Side-chain swaps in a minibinder against Solirubrobacter carbon monoxide dehydrogenase

The binder covers a largely hydrophobic surface of carbon monoxide dehydrogenase from Solirubrobacter. One side of the site is helical, with exposed leucines and a phenylalanine bordered by charged residues. The other is formed by strands and a loop carrying a methionine and a second phenylalanine. The binder is an 80-residue design that meets this surface with three helices. All structures and binding effects here are computed estimates, and experiments would be needed to confirm them.

Target sequence, which may be a single domain of the protein: MKIEQTFEVRAAADDVFAALNDLELIVPCLPGARITGREGDLFHGELHVMFARLNGSVEITHSDPVARVLHLHTGHHGAVISVAPRDGFAEVTAFADLAEVGGIALFGGLVQDLSGRLLRDFGACLSNKLQAAA

Starting binder: MSAVEFILIQFLYLVKDDDEAQERYLRAFIDIVRRLRRAKSGESEELAEAVRKFLKRLLRELKKKRSGEYDYEELLRELD

Folding the sequences together gives this model.
């Protein structure tokens, strides 16, 4: 199942890309998330929302600041993030290909809606954070 | 982290402060559980059970916080 989302961040594309490479910097914009450890480009984290608590790891497997392309991997899933400059903001595109497991395709429309809402909130949060630092 | 767990956590994030979205997503997940059960495969049944257990836990937590204002018992029965 393929997921694609595009959202805006009101900052320069190079600043947005640099921020995305620093997962510790952006994690305050991910409600319930915290970094619990780091080994180079491998980040360990916890996600705690209401009664649910999950631990996981994310690795930066490729980072190209010229193309502004970032690859992330969780051991089971990968994501590709790109940042394009626009007039007055940066446009961030995230692609993920979720491995198909019995019936996961039934979640497709739901996942698109949920992730879109989450990423729009993330983009607004990051916009405020980067503008305050400027 | 499995894709299903990530989806369910995104759902929790979105519904904690939005009652309208909460009901809409709950009904969508119940429909998914029903469709997975109709497939009758081992993989679909395992996924359906994982989602059902999560939703039952969520509905019980919501019932504790909203006693007398919303009938979560009907939704709980739909999951059985």
């Amino acid at each position: 199942m393929k997921i694609e989302q595009t959202f805006e961040v009101r900052a320069a594309a190079d600043d947005v890309f640099a921020a995305l490479n620093d997962l510790e910097l952006i994690v305050p914009c991910l409600p319930g998330a915290r970094i619990t450890g780091r080994e180079g480009d491998l980040f360990h984290g916890e996600l705690h929302v209401m009664f649910a608590r999950l631990n996981g790891s994310v690795e930066i497997t490729h980072s190209d600041p010229v193309a502004r392309v970032l690859h992330l991997h969780t051991g089971h899933h990968g994501a590709v993030i790109s940042v394009a400059p626009r007039d007055g903001f940066a446009e961030v595109t995230a692609f993920a290909d979720l491995a198909e497991v019995g019936g996961i395709a039934l979640f497709g429309g739901l996942v698109q809606d949920l992730s879109g809402r989450l990423l729009r909130d993330f983009g607004a949060c990051l916009s405020n954070k980067l503008q305050a630092a400027a | 982290m499995s894709a299903v767990e990530f989806i369910l956590i995104q759902f929790l994030y979105l519904v904690k402060d939005d009652d309208e979205a909460q009901e809409r997503y709950l009904r969508a997940f119940i429909d998914i559980v029903r469709r997975l059960r109709r497939a009758k495969s081992g993989e679909s049944e395992e996924l359906a059970e994982a989602v059902r257990k999560f939703l039952k836990r969520l509905l019980r937590e919501l019932k504790k916080k909203r006693s007398g204002e919303y009938d979560y018992e009907e939704l709980l029965r739909e999951l059985d």

In the starting model, binder helix 1 lies between the target's strand residues L47, V49 and L54 and its helical residues V111, L114 and L118. Helix 2 follows the target from G103 to L114, and helix 3 reaches target F107 and F51. Every swap is in the binder. Each variant is made from, and compared with, the best design so far, called the reference.

1. Q10T with R57F is predicted to bind more weakly than the starting design. In the reference, binder Q10 rests against target L118 and binder R57 against target F51. Threonine shortens the reach at position 10 and is less suited to a helix, while phenylalanine replaces a flexible, charged chain with a rigid ring. The variant has no reliable modelled pose, so neither swap can be singled out. Both are dropped.

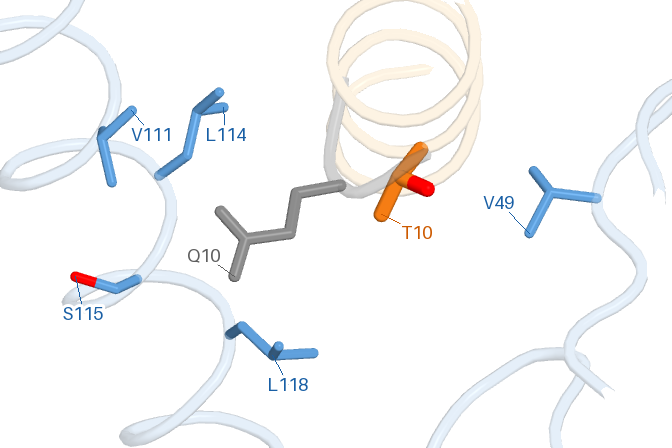
Q10T near target V49, V111, L114, S115 and L118, with the old side chain in gray, the new one in orange and target residues in blue. These views use one predicted model apiece and draw its polar contacts as dashes; some don't hold up in repeat predictions, and the text doesn't count them.

2. With L12W and L47S, predicted affinity is lower. Binder L12 sits against target V49, M50 and F51, and binder L47, on helix 3, meets target G103 and F107. One swap adds considerable bulk and the other replaces a hydrophobic contact with a small polar group. Either could disturb the fit, but the complex is too uncertain to show which does. The reference stays.

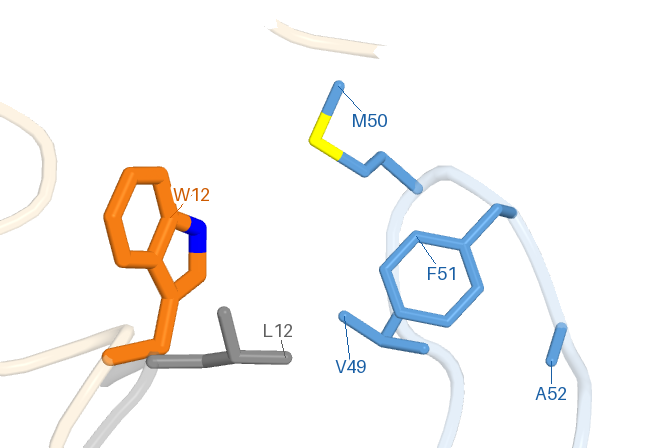
L12W beside target V49, M50, F51 and A52.

3. F29R and E61R together are expected to reduce affinity sharply. Binder F29 covers target F107 and L110, and binder E61 lies against target F51. Arginine at 29 would bring a charge onto a nonpolar patch, which seems the likelier problem, although the charge reversal at 61 may also matter. No dependable binding arrangement emerges, and the pair is discarded.

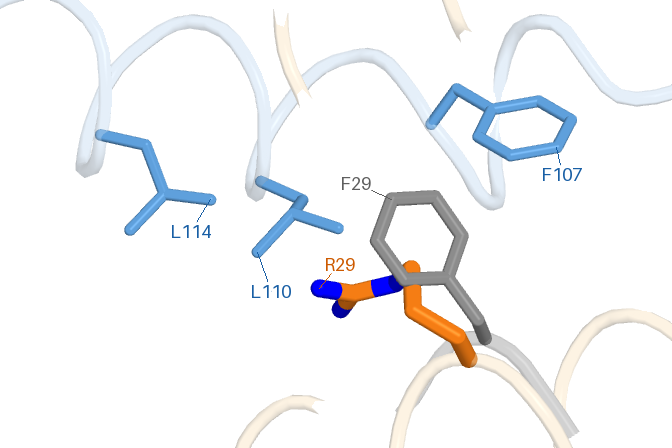
F29R next to target F107, L110 and L114.

4. The modelled interaction gets weaker with Y25L and F29M. Binder Y25 spans target L110, D113 and L114 and hydrogen bonds to D113, while F29 covers the adjoining patch. Both replacements are hydrophobic, but two aromatic rings and a hydroxyl are gone. The variant cannot be placed with confidence, which suggests that nonpolar character alone is not enough at one or both positions. Neither swap is kept.

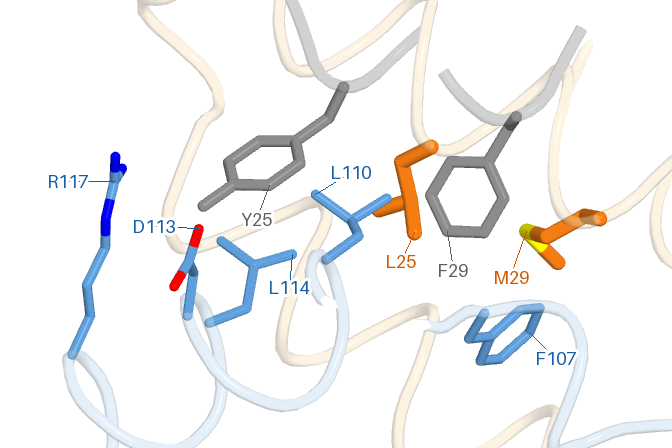
Y25L and F29M facing target F107, L110, D113, L114 and R117.

5. Combining E5F with Y25D lowers predicted affinity. Binder E5 touches target L54, a plausible partner for phenylalanine. Aspartate at 25, however, gives up the ring that covers target L110 and L114 and would put a negative charge near target D113. That could account for the result, but the pose is unresolved and the two effects cannot be separated. The starting design remains the reference.

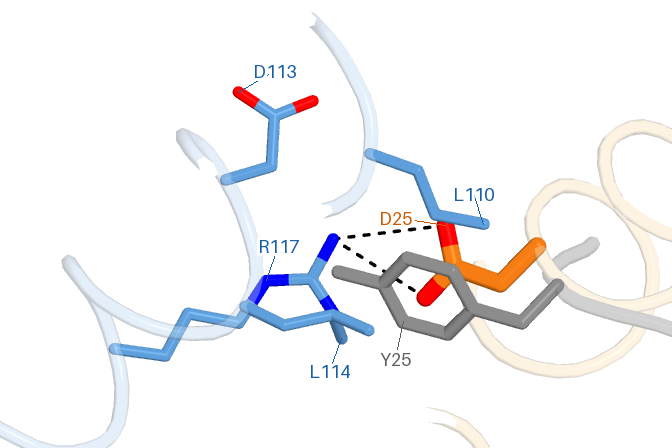
Y25D near target L110, D113, L114 and R117.

6. Y13V is predicted to bind more tightly. Binder Y13 contacts target P31 and L118 and hydrogen bonds to target D121. Valine gives up that bond, keeps both nonpolar contacts and adds target V49. An aliphatic side chain appears to suit this hydrophobic spot better than the large ring, perhaps by letting helix 1 settle against the strand. This variant becomes the reference.

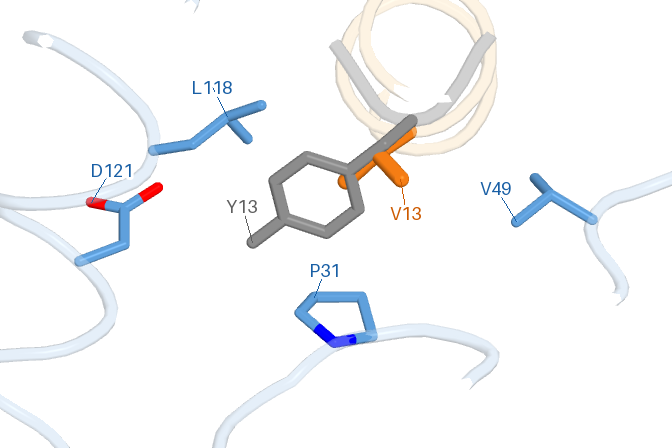
Y13V among target P31, V49, L118 and D121.

7. R24H with F54Y is expected to reduce affinity. In the reference, binder R24 forms a salt bridge with target D113, though it also sits near the like charge of target R117. Histidine makes no lasting contact. Binder F54 touches target F51 and A52, whereas tyrosine keeps only F51. Binder L12 also loses target F51, and binder V13 loses target L118. Either the missing salt bridge or the altered fit at the loop could be responsible, and both swaps are left behind.

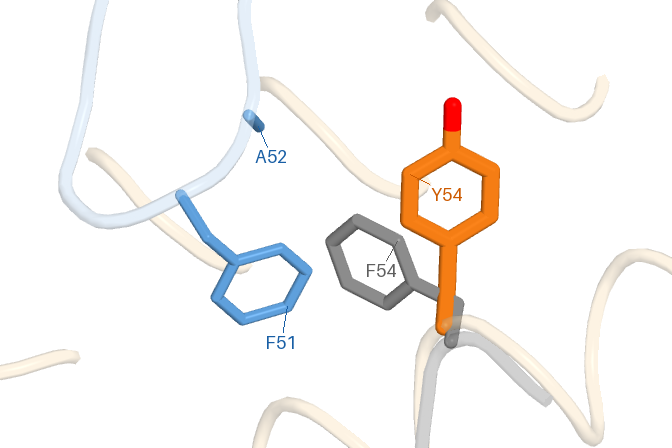
F54Y beside target F51 and A52.

8. For F11A alone, predicted affinity is much lower. Binder F11 only grazes target L114, so its direct contact does little to explain so large an effect. With alanine there is no trustworthy pose. The ring may help hold the binder's own helices in position, a role that target contacts would not reveal. F11 is retained.

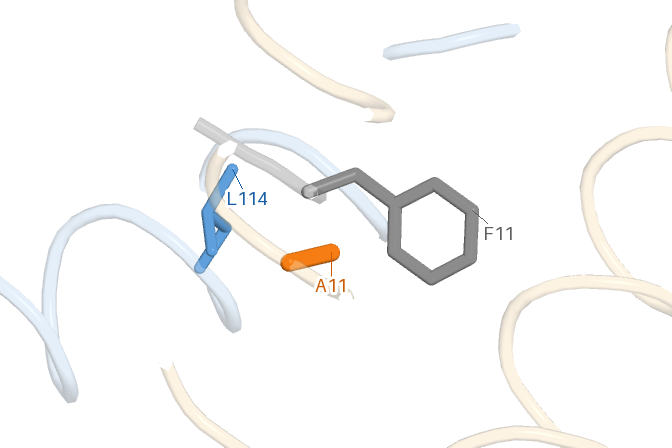
F11A near target L114.

9. The modelled interaction becomes much weaker with I9R and K16R. Binder I9 nestles among target L47, V49, A52 and L54, while binder K16, in a loop, has no steady partner on the target. The variant finds no convincing binding mode. K16R is conservative, so forcing a long, charged arginine into the hydrophobic site at 9 is the more probable cause, although it is not tested alone. The reference is unchanged.

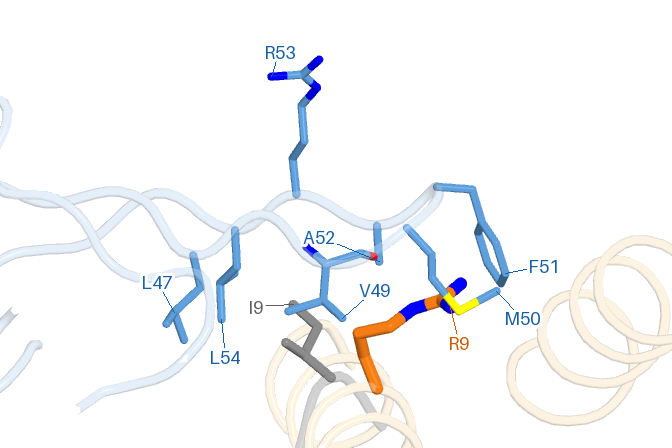
I9R, with the variant laid onto the earlier design's pose, against target L47, V49, M50, F51, A52, R53 and L54.

10. L14V with A21L is expected to enhance affinity greatly. Valine at 14 keeps the leucine's contacts with target L114, R117 and L118. At 21, alanine scarcely reaches target R117, whereas leucine lies against it, presumably along the nonpolar stem of the arginine. Elsewhere, binder V4 gains target F107, binder F11 settles onto target L114, and binder E43 moves its hydrogen bond from the backbone of target G102 to that of G103. Binder E5 loses target L54, and binder L12 loses target F51. These scattered changes suggest a small reseating of the binder that cannot be credited to either swap alone. Both enter the new reference.

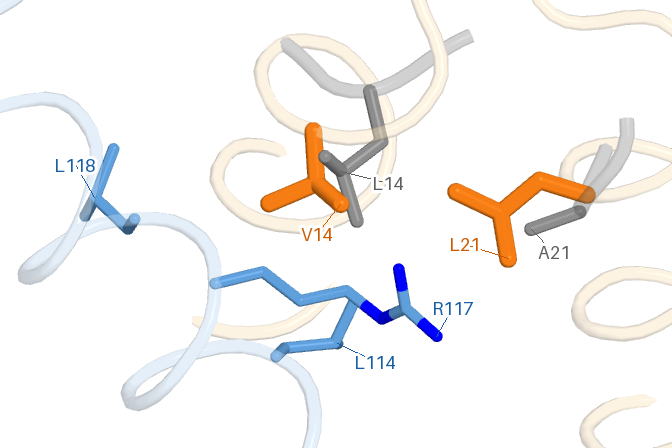
L14V and A21L alongside target L114, R117 and L118.

11. L12W, this time by itself, is predicted to bind far more weakly. Binder L12 now touches only target V49. Tryptophan adds target M50, as does binder E61. Across the site, however, binder V4 and L36 lose target F107, and the hydrogen bond from binder E43 to target G103 disappears. The large ring may lever the binder away from the target's helical side, which would also be consistent with variant 2. Leucine stays.

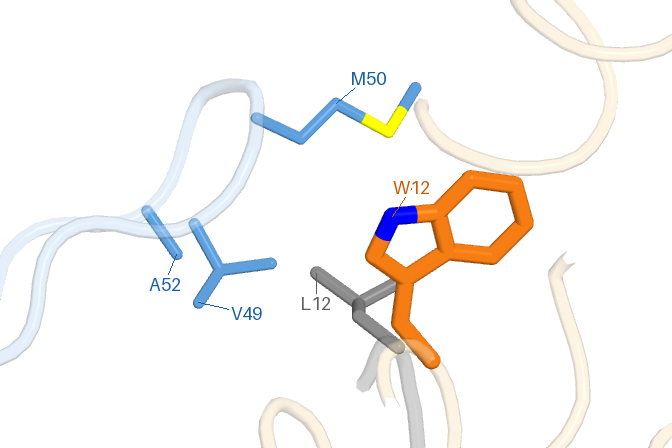
L12W against target V49, M50 and A52.

12. With F54Y on its own, predicted affinity is lower. As in variant 7, tyrosine keeps target F51 and loses A52. Binder A3, Q10 and E61 gain target I104, L114 and M50 respectively, but binder I9 loses target V49 and L54, and binder V4 loses target F107. The added hydroxyl may be awkward beside this nonpolar loop, shifting the binder enough to loosen helix 1. The swap is not adopted.

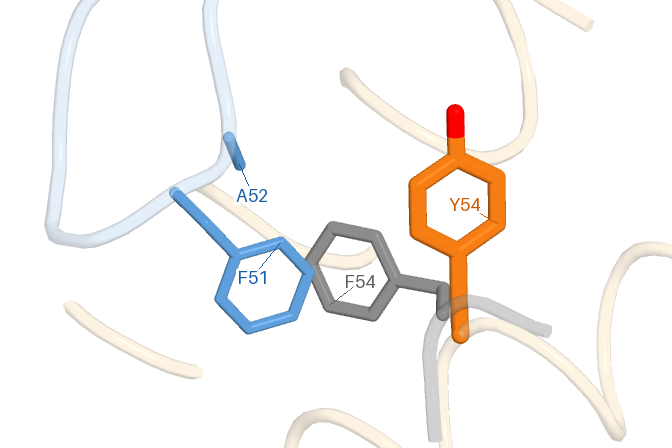
F54Y at target F51 and A52.

13. V4L with V13M strengthens the modelled interaction. Leucine at 4 keeps the contact with target F107. Methionine at 13 retains target P31 and L118, gives up V49 and reaches target L30 and L47. Binder I7, I9 and Q10 also gain target I104, R53 and L114 respectively. A long, flexible side chain may fill the site at 13 more fully than valine without the rigid bulk of tyrosine, though V4L may share the credit. The pair is carried forward as the reference.

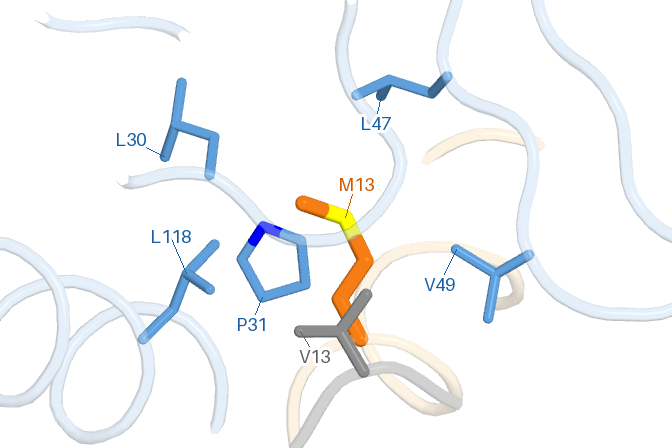
V13M among target L30, P31, L47, V49 and L118.

14. A28R leaves predicted affinity about the same. Binder A28 is only just in reach of target L110. Arginine lies against that leucine and forms a salt bridge with target D113, but binder L21 loses target R117. The gain and loss may cancel, and an exposed salt bridge often adds little because water already satisfies both charges. The reference keeps A28.

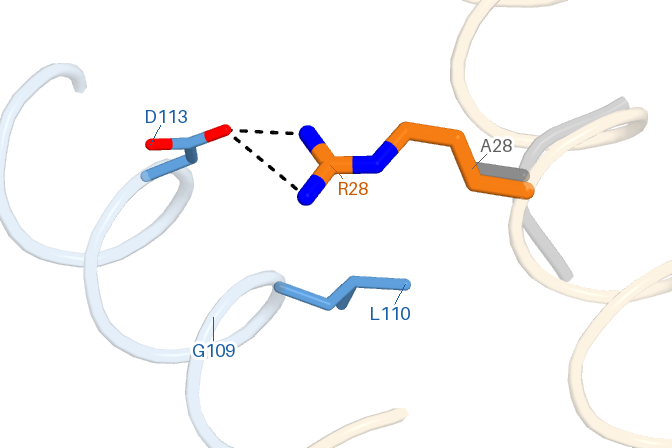
A28R near target G109, L110 and D113.

15. F6E is expected to reduce affinity substantially. Binder F6 covers target L47 and L54 on the strands, and with glutamate the binder's placement becomes uncertain. Exchanging a ring for a carboxylate probably removes hydrophobic contact that this design depends on. The swap is set aside.

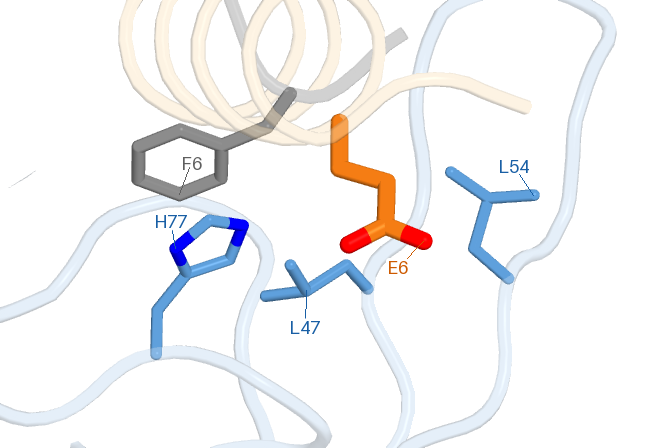
F6E beside target L47, L54 and H77.

16. F6E together with Q10L is predicted to bind about as tightly as the reference. Here E6 keeps target L54, loses target L47 and hydrogen bonds to target H77. Binder Q10 contacts target L114 and S115, whereas leucine bridges target L114 and L118. Binder K16 gains target P31, while binder I9 loses target V49 and binder F11 loses target L114. Comparison with variant 15 shows that Q10L offsets the predicted cost of F6E, perhaps by supplying hydrophobic contact one helical turn away. Q10L is not tested alone, and with no net gain the reference stands.

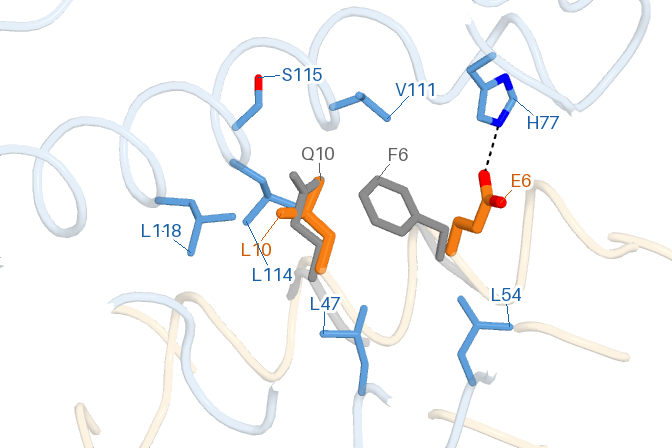
Q10L and F6E with target L47, L54, H77, V111, L114, S115 and L118.

17. With A3E and I9V, predicted affinity is far lower. Binder A3 touches target E100 and I104, and glutamate keeps only I104, possibly avoiding the like charge of E100. Binder I9 contacts target L47, V49, A52, R53 and L54, but valine, one carbon smaller, reaches only L47. The salt bridge from binder K16 to target D121 is also lost, as is the contact of binder I32 with target L110. An underfilled site at 9 is a plausible cause, though A3E may contribute. Neither swap is kept.

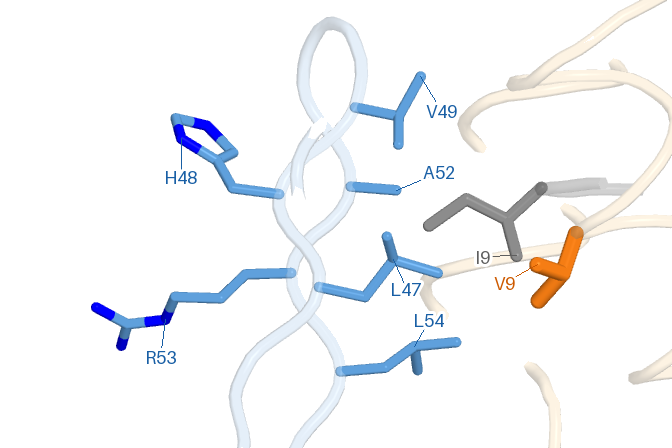
I9V facing target L47, H48, V49, A52, R53 and L54.

The best design overall is variant 13, which differs from the start by V4L, Y13M, L14V and A21L. It has a confidently modelled interface and is predicted to bind much more tightly than the starting design.

Final binder: MSALEFILIQFLMVVKDDDELQERYLRAFIDIVRRLRRAKSGESEELAEAVRKFLKRLLRELKKKRSGEYDYEELLRELD

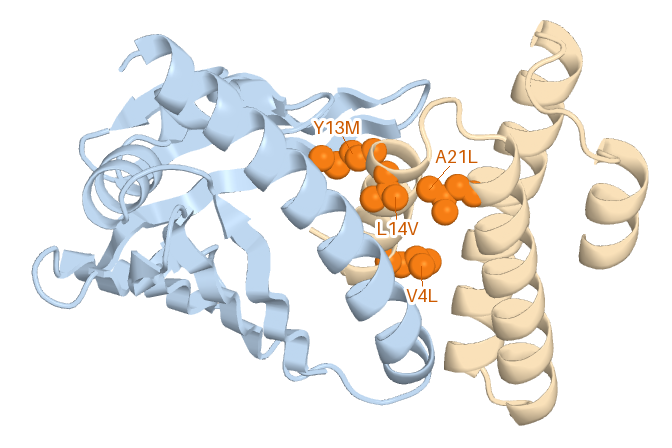
The whole final complex, with the target in pale blue, the binder in pale orange and the side chains that differ from the start as orange spheres.

For this target, the predictions favor closely fitted hydrophobic side chains, especially along binder helix 1. On the strand side, they favor isoleucine at binder position 9, leucine at 12 and phenylalanine at 6, whose replacement by glutamate is tolerated only alongside leucine at 10. Position 13, facing target P31 and L118, does better with an aliphatic side chain than with tyrosine, even at the cost of a hydrogen bond. Binder F11 is worth keeping despite its modest direct contact.

On the target's helical side, the favored design pairs binder V14 and L21 around target R117 and sets binder L4, I7, F29, I32 and L36 around target F107. Binder Y25 covers target L110 and L114 while hydrogen bonding to D113 and R117. Every variant that replaces Y25 or F29 has lower predicted affinity, though each carries a second swap. At the loop bearing target F51, phenylalanine is preferred at binder position 54.

The predictions argue against tryptophan at 12, tyrosine at 54 and alanine at 11. Less directly, they argue against charges at 9, 25 or 29 and a smaller side chain at 9. An added contact or salt bridge is no guarantee of higher predicted affinity, and the favored swaps are those that keep the binder seated on both sides of the site.